Researcher: The target is large ribosomal subunit protein bL28 from Bacteroides fragilis: MSKICQITGKKAMIGNNVSHSKRRTKRTFDLNLFNKKFYYVEQDCWISLSLCAAGLRIINKKGLDAALNDAVAKGYCDWKTIKVVG

The starting antibody Fv, numbered sequentially along each chain, is: VH: EVQLVESGGGLVKPGGSLRLSCAASGFTSNYGRSHWVRQTPEKRLEWVATISSSGRKKYFPDSVKGRFTISRDNAKNSLYLQMNSLRAEDTAVYYCARLNSSLPIALLQLMDVWGQGTTVTVSS VL: DIVMTQTPLSLSVTPGQPASISCKSSQRISLGRGYTYLNWYLQKPGQSPQLLIYYISDRASGVPDRFSGSGSGTDFTLKISRVEAEDVGVYYCMQESESSWTFGGGTKVEIK

Co-folded model of the target and the binder:
Amino acid sequence: MSKICQITGKKAMIGNNVSHSKRRTKRTFDLNLFNKKFYYVEQDCWISLSLCAAGLRIINKKGLDAALNDAVAKGYCDWKTIKVVG
Amino acid sequence: EVQLVESGGGLVKPGGSLRLSCAASGFTSNYGRSHWVRQTPEKRLEWVATISSSGRKKYFPDSVKGRFTISRDNAKNSLYLQMNSLRAEDTAVYYCARLNSSLPIALLQLMDVWGQGTTVTVSS
Amino acid sequence: DIVMTQTPLSLSVTPGQPASISCKSSQRISLGRGYTYLNWYLQKPGQSPQLLIYYISDRASGVPDRFSGSGSGTDFTLKISRVEAEDVGVYYCMQESESSWTFGGGTKVEIK
Repeated sequence: MSKICQITGKKAMIGNNVSHSKRRTKRTFDLNLFNKKFYYVEQDCWISLSLCAAGLRIINKKGLDAALNDAVAKGYCDWKTIKVVG
Repeated sequence: EVQLVESGGGLVKPGGSLRLSCAASGFTSNYGRSHWVRQTPEKRLEWVATISSSGRKKYFPDSVKGRFTISRDNAKNSLYLQMNSLRAEDTAVYYCARLNSSLPIALLQLMDVWGQGTTVTVSS
Repeated sequence: DIVMTQTPLSLSVTPGQPASISCKSSQRISLGRGYTYLNWYLQKPGQSPQLLIYYISDRASGVPDRFSGSGSGTDFTLKISRVEAEDVGVYYCMQESESSWTFGGGTKVEIK
């Protein structure tokens, strides 16, 4: 199963695709997903998201709540799958 | 096994005060919201208070706003309802309820586990 | 304020027969974060309420598959495909919003 940025819906590259160097695309910026904790003010809880750098920039620009609502509306993540961690 | 136990109910005159407690045991986390719900003699269920896991957010219906306050002590796994200026219509069985375990944010406020209730009777 | 209206008020069912309970809200249930927060509870005689269904149709842990929930907008239904003696009690629907919670008036289910 591919890992997907929960904010942008972009897929991570899996395995040896980069090492074979068949082509390098602008998607290279978004190859790595990382987990990051966010304080969700509206719910008074901490959540963990799997996202790429572009996803983090969107959160920083428009705020966590707006970014999540947009991502859920687009089907990139689901409120039933976003983990509460604190 | 998870368990919630309410206490502090009793008979009180109109205008009086009571403090209810809810002790939680067996839970692996205190994430999620905690609630007080009452059941009237007519068997209606009425929500009366909610508190977030840190206590920063608190919610009340208009019927009790300004008369009831909610608090929690996470170190003691306890939830409290302070009821002031009690009225005859506050007569009910009071339950605490909360989510069983750490879960997705969609379930943050789910009333999954309920206590057995404590009875409050407000009469002259 | 959202009003949750349940029908019927009581229901007497022969064991093994189906039962259906309606819950109507006075306005569309607030979705908050894109959720439809409509839950069902059962209170058996002498017990506290217990969760049956959340999110309209998702069964809580340990709830038999003879219980099913459905609906959208303002109209929601709980169905029991074959009523058993242990299903006796009062059924409540409940809506959740971000800052308020409202129960229906209840439906008493009995075995005849």

Modeller: Every structure and effect on binding here is computed from a model of the interface, not measured.

Researcher: For the first trial, can I order heavy I105Y/L108E without worrying about losing binding?

Modeller: No, predicted binding drops sharply. In the parent sequence, heavy I105 in CDR-H3 nestles among target Y40, Q43, C45, W79, I82 and V84, sharing a backbone hydrogen bond with I82. Heavy L108 leans on target Q43 and V84. The variant cannot be placed reliably, so its contacts are unknown. A bulky ring or a charge may suit this largely hydrophobic patch poorly.

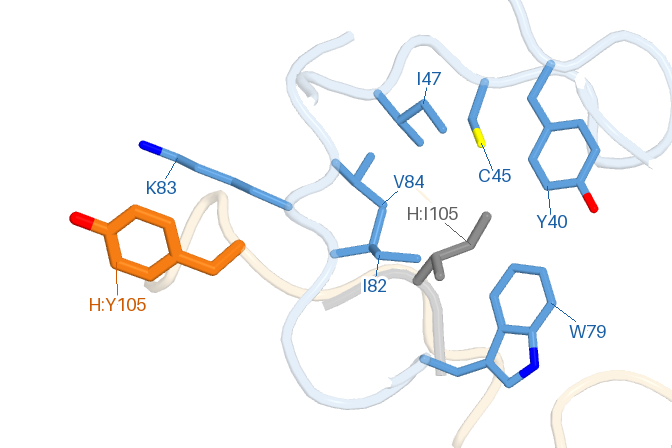
Heavy I105Y laid onto the parent pose, with the old side chain gray, the new one orange, and target residues including Y40, W79 and I82 blue. Dashes in these pictures mark polar contacts in a single prediction; some don't hold up in repeat predictions, and the text doesn't count them.

Researcher: Is binding diminished in the heavy K57R/light R33L variant?

Modeller: No, it is predicted to be undiminished. Heavy K57 rests against target E42 and D44; arginine keeps the D44 contact and hydrogen-bonds to the V41 and E42 backbones. Light L33 retains the contacts with target W79 but gives up a hydrogen bond to Y40, and heavy R33 loses its bond to target Q43. Gains and losses may cancel, and the parent sequence stays.

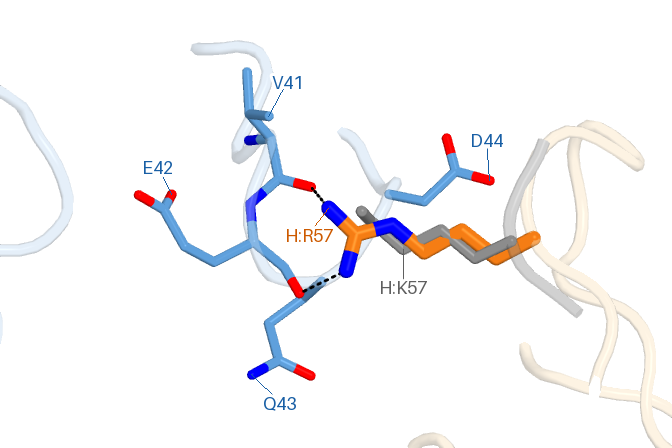
Heavy K57R beside target V41, E42 and D44.

Researcher: Choose one label for light D58A: beneficial, detrimental, or neutral.

Modeller: Neutral, as predicted, so it is not kept. Light D58 in CDR-L2 forms a salt bridge with target K80, whereas alanine makes no lasting contact. That charge pair appears dispensable.

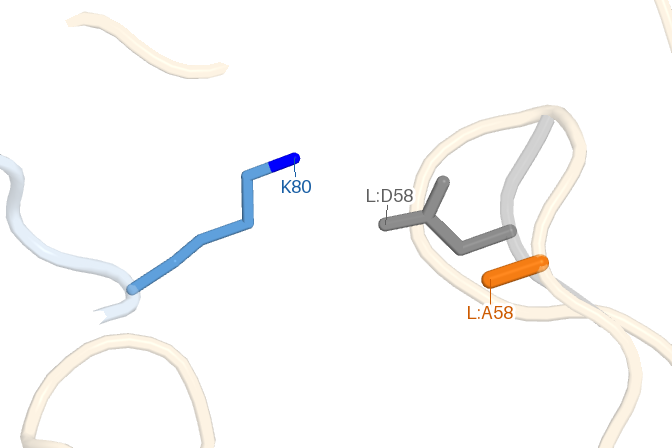
Light D58A beside target K80.

Researcher: Does heavy L103F/P104M leave affinity intact?

Modeller: No, predicted affinity drops. Heavy L103 only grazes target V84, while phenylalanine lies against T81 and K83. Heavy P104 sits on target K80 and T81, but methionine reaches Y40, Q43, W79 and I82 and bonds to the I82 backbone. Those are heavy I105's partners in the parent sequence, which suggests an unfavorable shift of the loop.

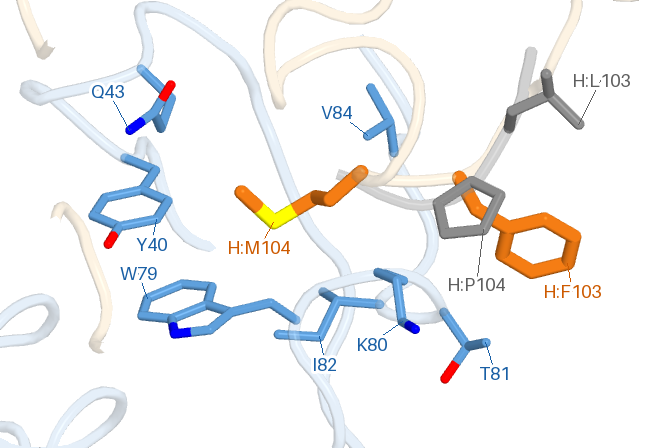
Heavy L103F/P104M with target Y40, W79, T81 and I82.

Researcher: Is heavy S53R/K57R a neutral change as far as binding goes?

Modeller: Yes, it is modelled as neutral. Heavy 53 trades a faint touch on target D44 for packing against G86. Heavy R57 stays against target E42, leaves D44 and bonds to the V41 backbone, while heavy Y31 loses its bond to target V85. The added contacts bring no net gain, and neither swap is kept.

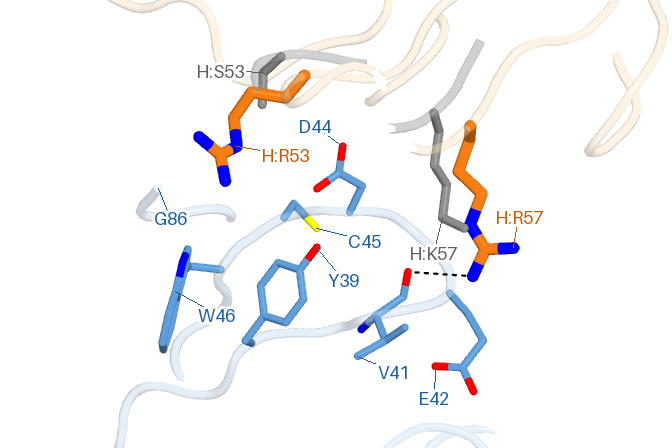
Heavy S53R/K57R with target V41, E42, D44 and G86.

Researcher: Does heavy L108Y/light Y35I bring about stronger binding than the parent sequence has?

Modeller: No, predicted binding weakens. Heavy Y108 gains a hydrogen bond to target Q43 but leaves V84, and heavy R33 loses its own bond to that glutamine. Light 35 moves from target W79 to K80 once its ring is gone. Lost hydrophobic packing is a plausible cause, though either swap could be responsible.

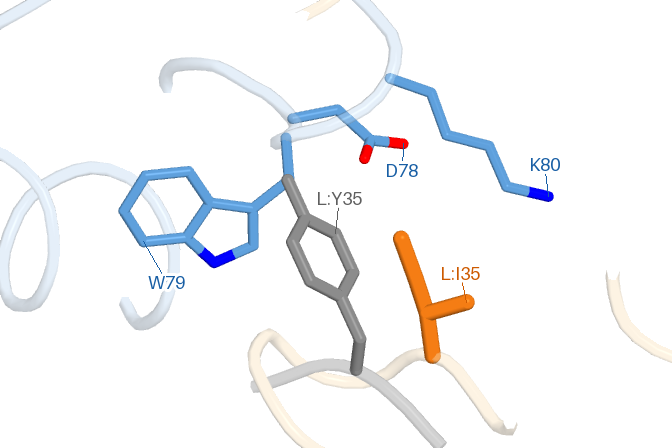
Light Y35I near target D78, W79 and K80.

Researcher: Can I order heavy Y31W/light D58G without risking binding?

Modeller: Yes, binding is expected to hold steady. Tryptophan at heavy 31 covers target V84, V85 and G86 as tyrosine does, though without the hydrogen bond to the V85 backbone. Light G58 gives up the salt bridge to target K80. Neither polar contact seems essential, and the parent sequence is unchanged.

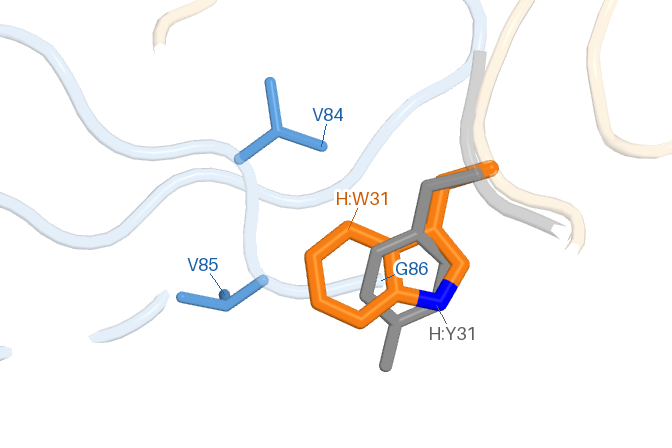
Heavy Y31W against target V84, V85 and G86.

Researcher: Is binding diminished with heavy K57L/light R33F?

Modeller: No, predicted binding is enhanced, and this becomes the parent sequence. Heavy 57 shifts from target E42 and D44 to Q43 and D44. Light F33 gives up arginine's hydrogen bonds to target Y40 and W79, and lies against Q43 and W79. Meanwhile heavy R56 exchanges its salt bridge with target D44 for packing and a hydrogen bond at V41. Nonpolar cover around target Q43 may help, but the two swaps share the credit.

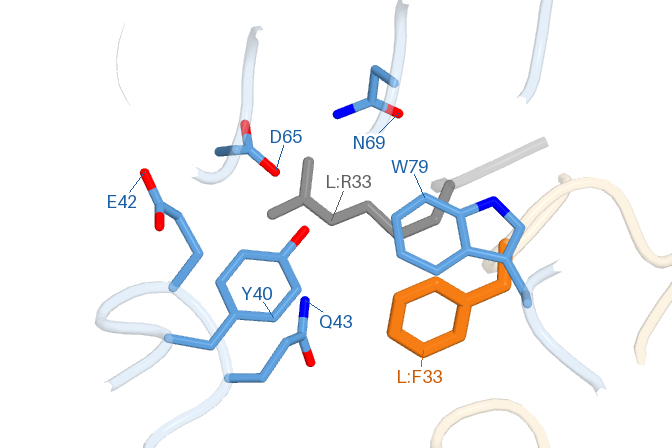
Light R33F with target Y40, Q43 and W79.

Researcher: Does heavy P104T leave affinity intact?

Modeller: Yes, computed affinity is intact. Proline here touches only target K80. Threonine adds a hydrogen bond to that residue's backbone and reaches target T81 and I82, while heavy I105 loses touch with target C45. The small, uncharged replacement is tolerated but is not carried forward.

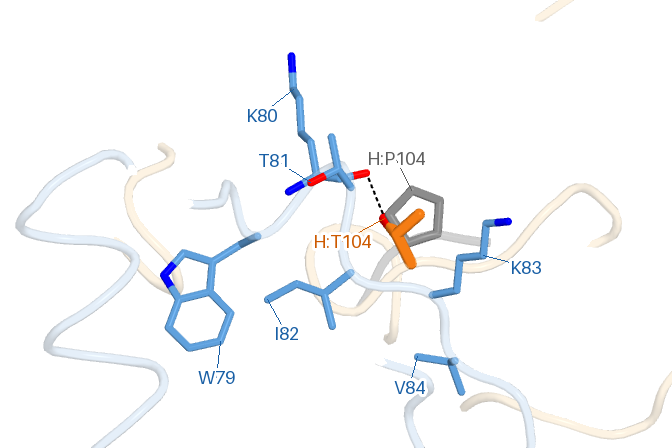
Heavy P104T beside target K80, T81 and I82.

Researcher: Is heavy S54D/R56K neutral for binding?

Modeller: No, it is predicted to be detrimental. Heavy S54 hydrogen-bonds to target D44; aspartate keeps the bond made through its backbone but sets one negative charge beside another. Heavy K56 settles on target D44, abandoning arginine's bonds to Y39 and the V41 backbone. Repulsion and the loss of arginine's branched hydrogen-bonding group could both contribute.

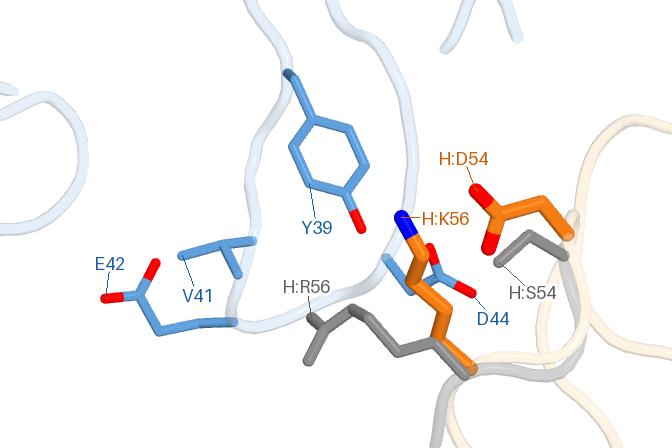
Heavy S54D/R56K with target Y39, V41 and D44.

Researcher: Does heavy S54G/L103I give stronger binding than the parent sequence?

Modeller: No, modelled binding about matches it, so neither swap stays. Glycine removes the serine hydroxyl, but the backbone of heavy 54 to 56 now holds target D44, perhaps compensating. Heavy I103 merely brushes target V84, losing the backbone hydrogen bond that leucine makes there.

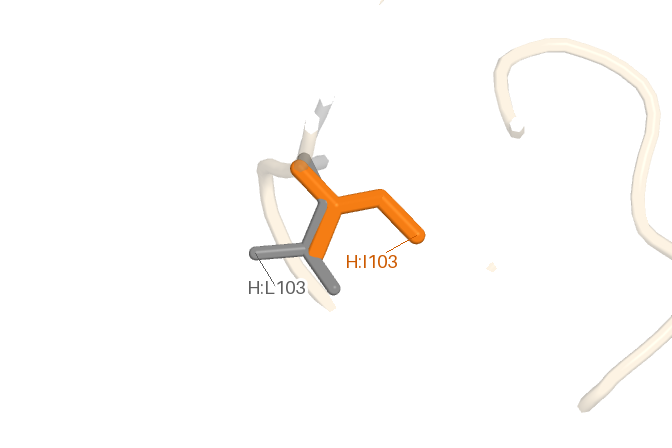
Heavy L103I, with no target residue near enough to draw.

Researcher: Can I order heavy S102P/light G32Y without fear of losing binding?

Modeller: Yes, binding is expected to improve, and both swaps join the parent sequence. Light G32 has no stable target contact, while tyrosine reaches out to hydrogen-bond with target Q43. Heavy 102 only skims target V84 before and after. Proline might stiffen CDR-H3, but its effect cannot be separated from that of the new bond.

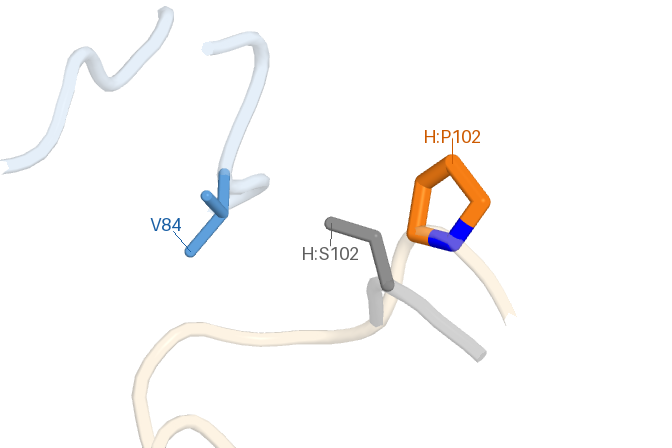
Heavy S102P near target V84.

Researcher: Is binding diminished in the heavy L99A variant?

Modeller: No, it is predicted to be enhanced, and the swap is carried forward. Neither leucine nor alanine at this CDR-H3 position keeps contact with the target, and heavy S53 even loses a bond to the backbone of target D44. The contacts don't explain the gain; a smaller side chain might let the loop settle better.

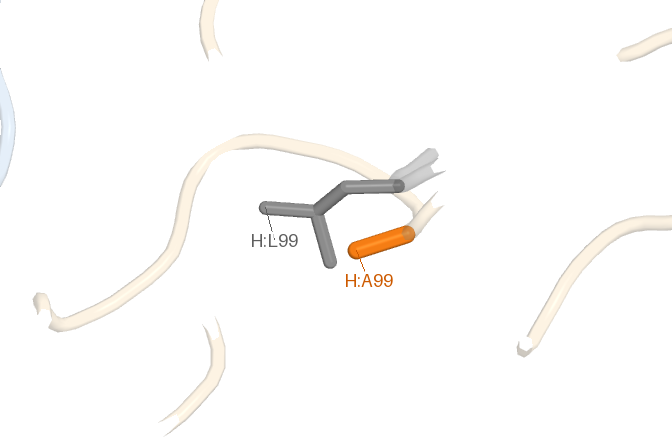
Heavy L99A, with no target residue close enough to show.

Researcher: Which label fits heavy Y31G/R33I: beneficial, detrimental, or neutral?

Modeller: Detrimental, with a large predicted loss. Both CDR-H1 positions let go, so heavy 31 no longer covers target V85 and G86, and heavy 33 no longer bonds to target Q43. Heavy R56, L57 and L103 also lose packing against target V41, Q43 and V84, respectively. Together, the original pair may steady the neighboring loops.

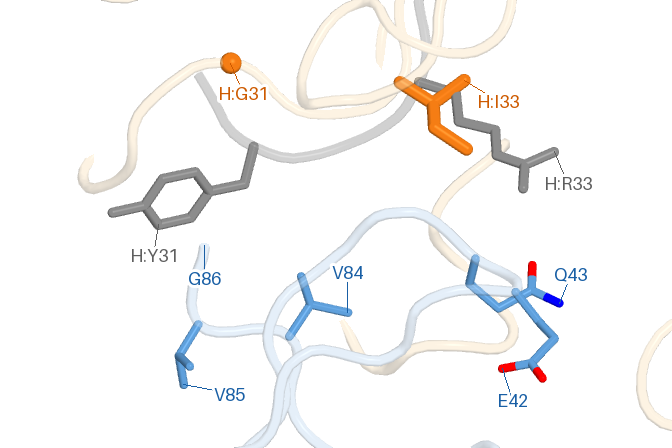
Heavy Y31G/R33I with target Q43, V85 and G86.

Researcher: Does heavy R56K/P104D leave affinity intact?

Modeller: No, computed affinity falls. Heavy K56 again trades target Y39 and V41 for D44. Heavy D104 touches target K80 as proline does, without forming a salt bridge. Nearby, heavy L103 and I105 lose packing against target V84 and I82, and heavy A106 loses its backbone bond to target W79. Either swap could be loosening the fit.

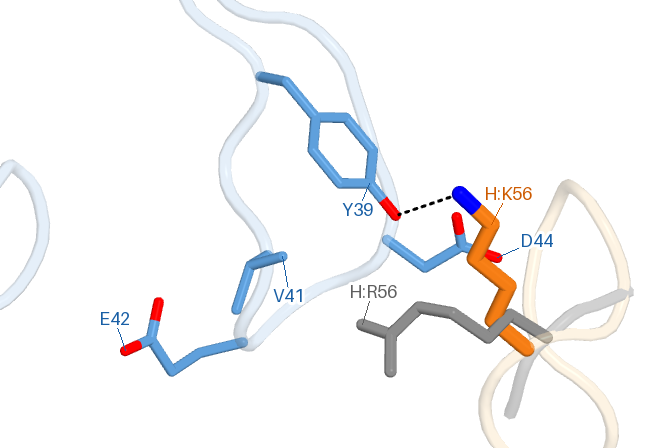
Heavy R56K beside target Y39, V41 and D44.

Researcher: Is heavy L103I/light Y35F a neutral change?

Modeller: Yes, the prediction is neutral, and the parent sequence stands. This time heavy I103 preserves leucine's packing and backbone bond with target V84. Light F35 lacks the hydroxyl and loses the bond to target D78, but stays on K80 and adds W79. The ring may matter more than its hydroxyl.

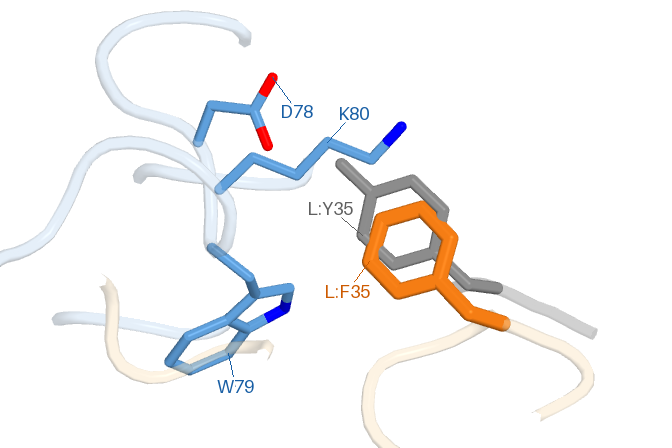
Light Y35F against target D78, W79 and K80.

Researcher: Does heavy P104D/light F33K bind more strongly than the parent sequence?

Modeller: No, modelled binding weakens. Light K33 leaves target Q43, stays on W79, and gains hydrogen bonds to Y40 and W79 plus a salt bridge to D65. Heavy D104 still touches target K80, while heavy I105 exchanges target Q43 and C45 for I47. Both trials containing heavy P104D fare worse, which casts suspicion on it, though neither isolates it.

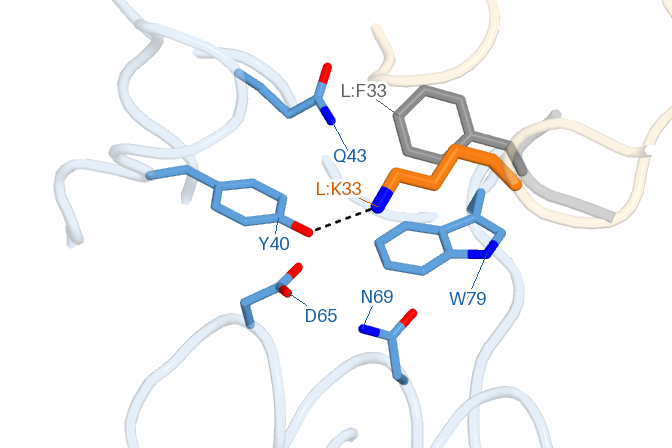
Light F33K with target Y40, Q43, D65 and W79.

Researcher: Which design comes out best overall?

Modeller: The one carrying heavy K57L/L99A/S102P and light G32Y/R33F. It is predicted to bind far better than the start, with moderate confidence in its interface: VH: EVQLVESGGGLVKPGGSLRLSCAASGFTSNYGRSHWVRQTPEKRLEWVATISSSGRLKYFPDSVKGRFTISRDNAKNSLYLQMNSLRAEDTAVYYCARANSPLPIALLQLMDVWGQGTTVTVSS VL: DIVMTQTPLSLSVTPGQPASISCKSSQRISLYFGYTYLNWYLQKPGQSPQLLIYYISDRASGVPDRFSGSGSGTDFTLKISRVEAEDVGVYYCMQESESSWTFGGGTKVEIK

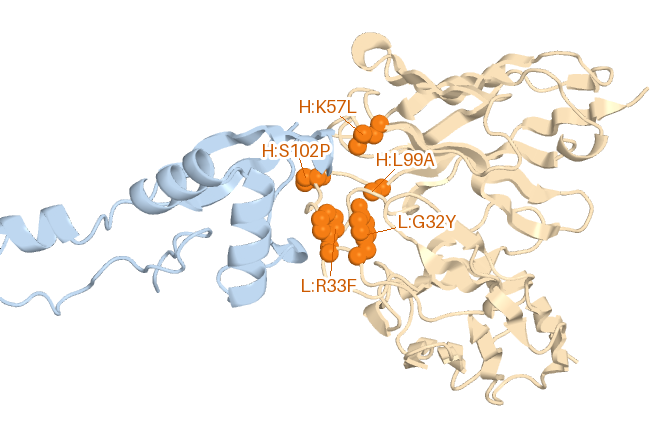
The final complex, with the target pale blue, the binder pale orange, and side chains that differ from the start as orange spheres.

Researcher: What does this target want from a binder?

Modeller: The predictions favor a hydrophobic CDR-H3, with heavy I105 among target Y40, W79, I82 and V84, and heavy L108 alongside. Backbone bonds from heavy 103, 105 and 106 fasten the loop to target V84, I82 and W79. Behind these contacts, alanine is preferred to leucine at heavy 99.

Around target Q43, they favor nonpolar heavy L57 paired with aromatic light F33, and hydrogen-bonding light Y32 paired with proline at heavy 102. They also support keeping rings at heavy 31 and light 35, and arginines at heavy 33 and 56. The salt bridge from light D58 appears optional.

They disfavor acids at heavy 54 and 104, lysine at heavy 56, stripping the CDR-H1 contacts, and added bulk or charge in the CDR-H3 core, although each warning comes from paired swaps. Extra hydrogen bonds or salt bridges do not reliably improve predicted binding.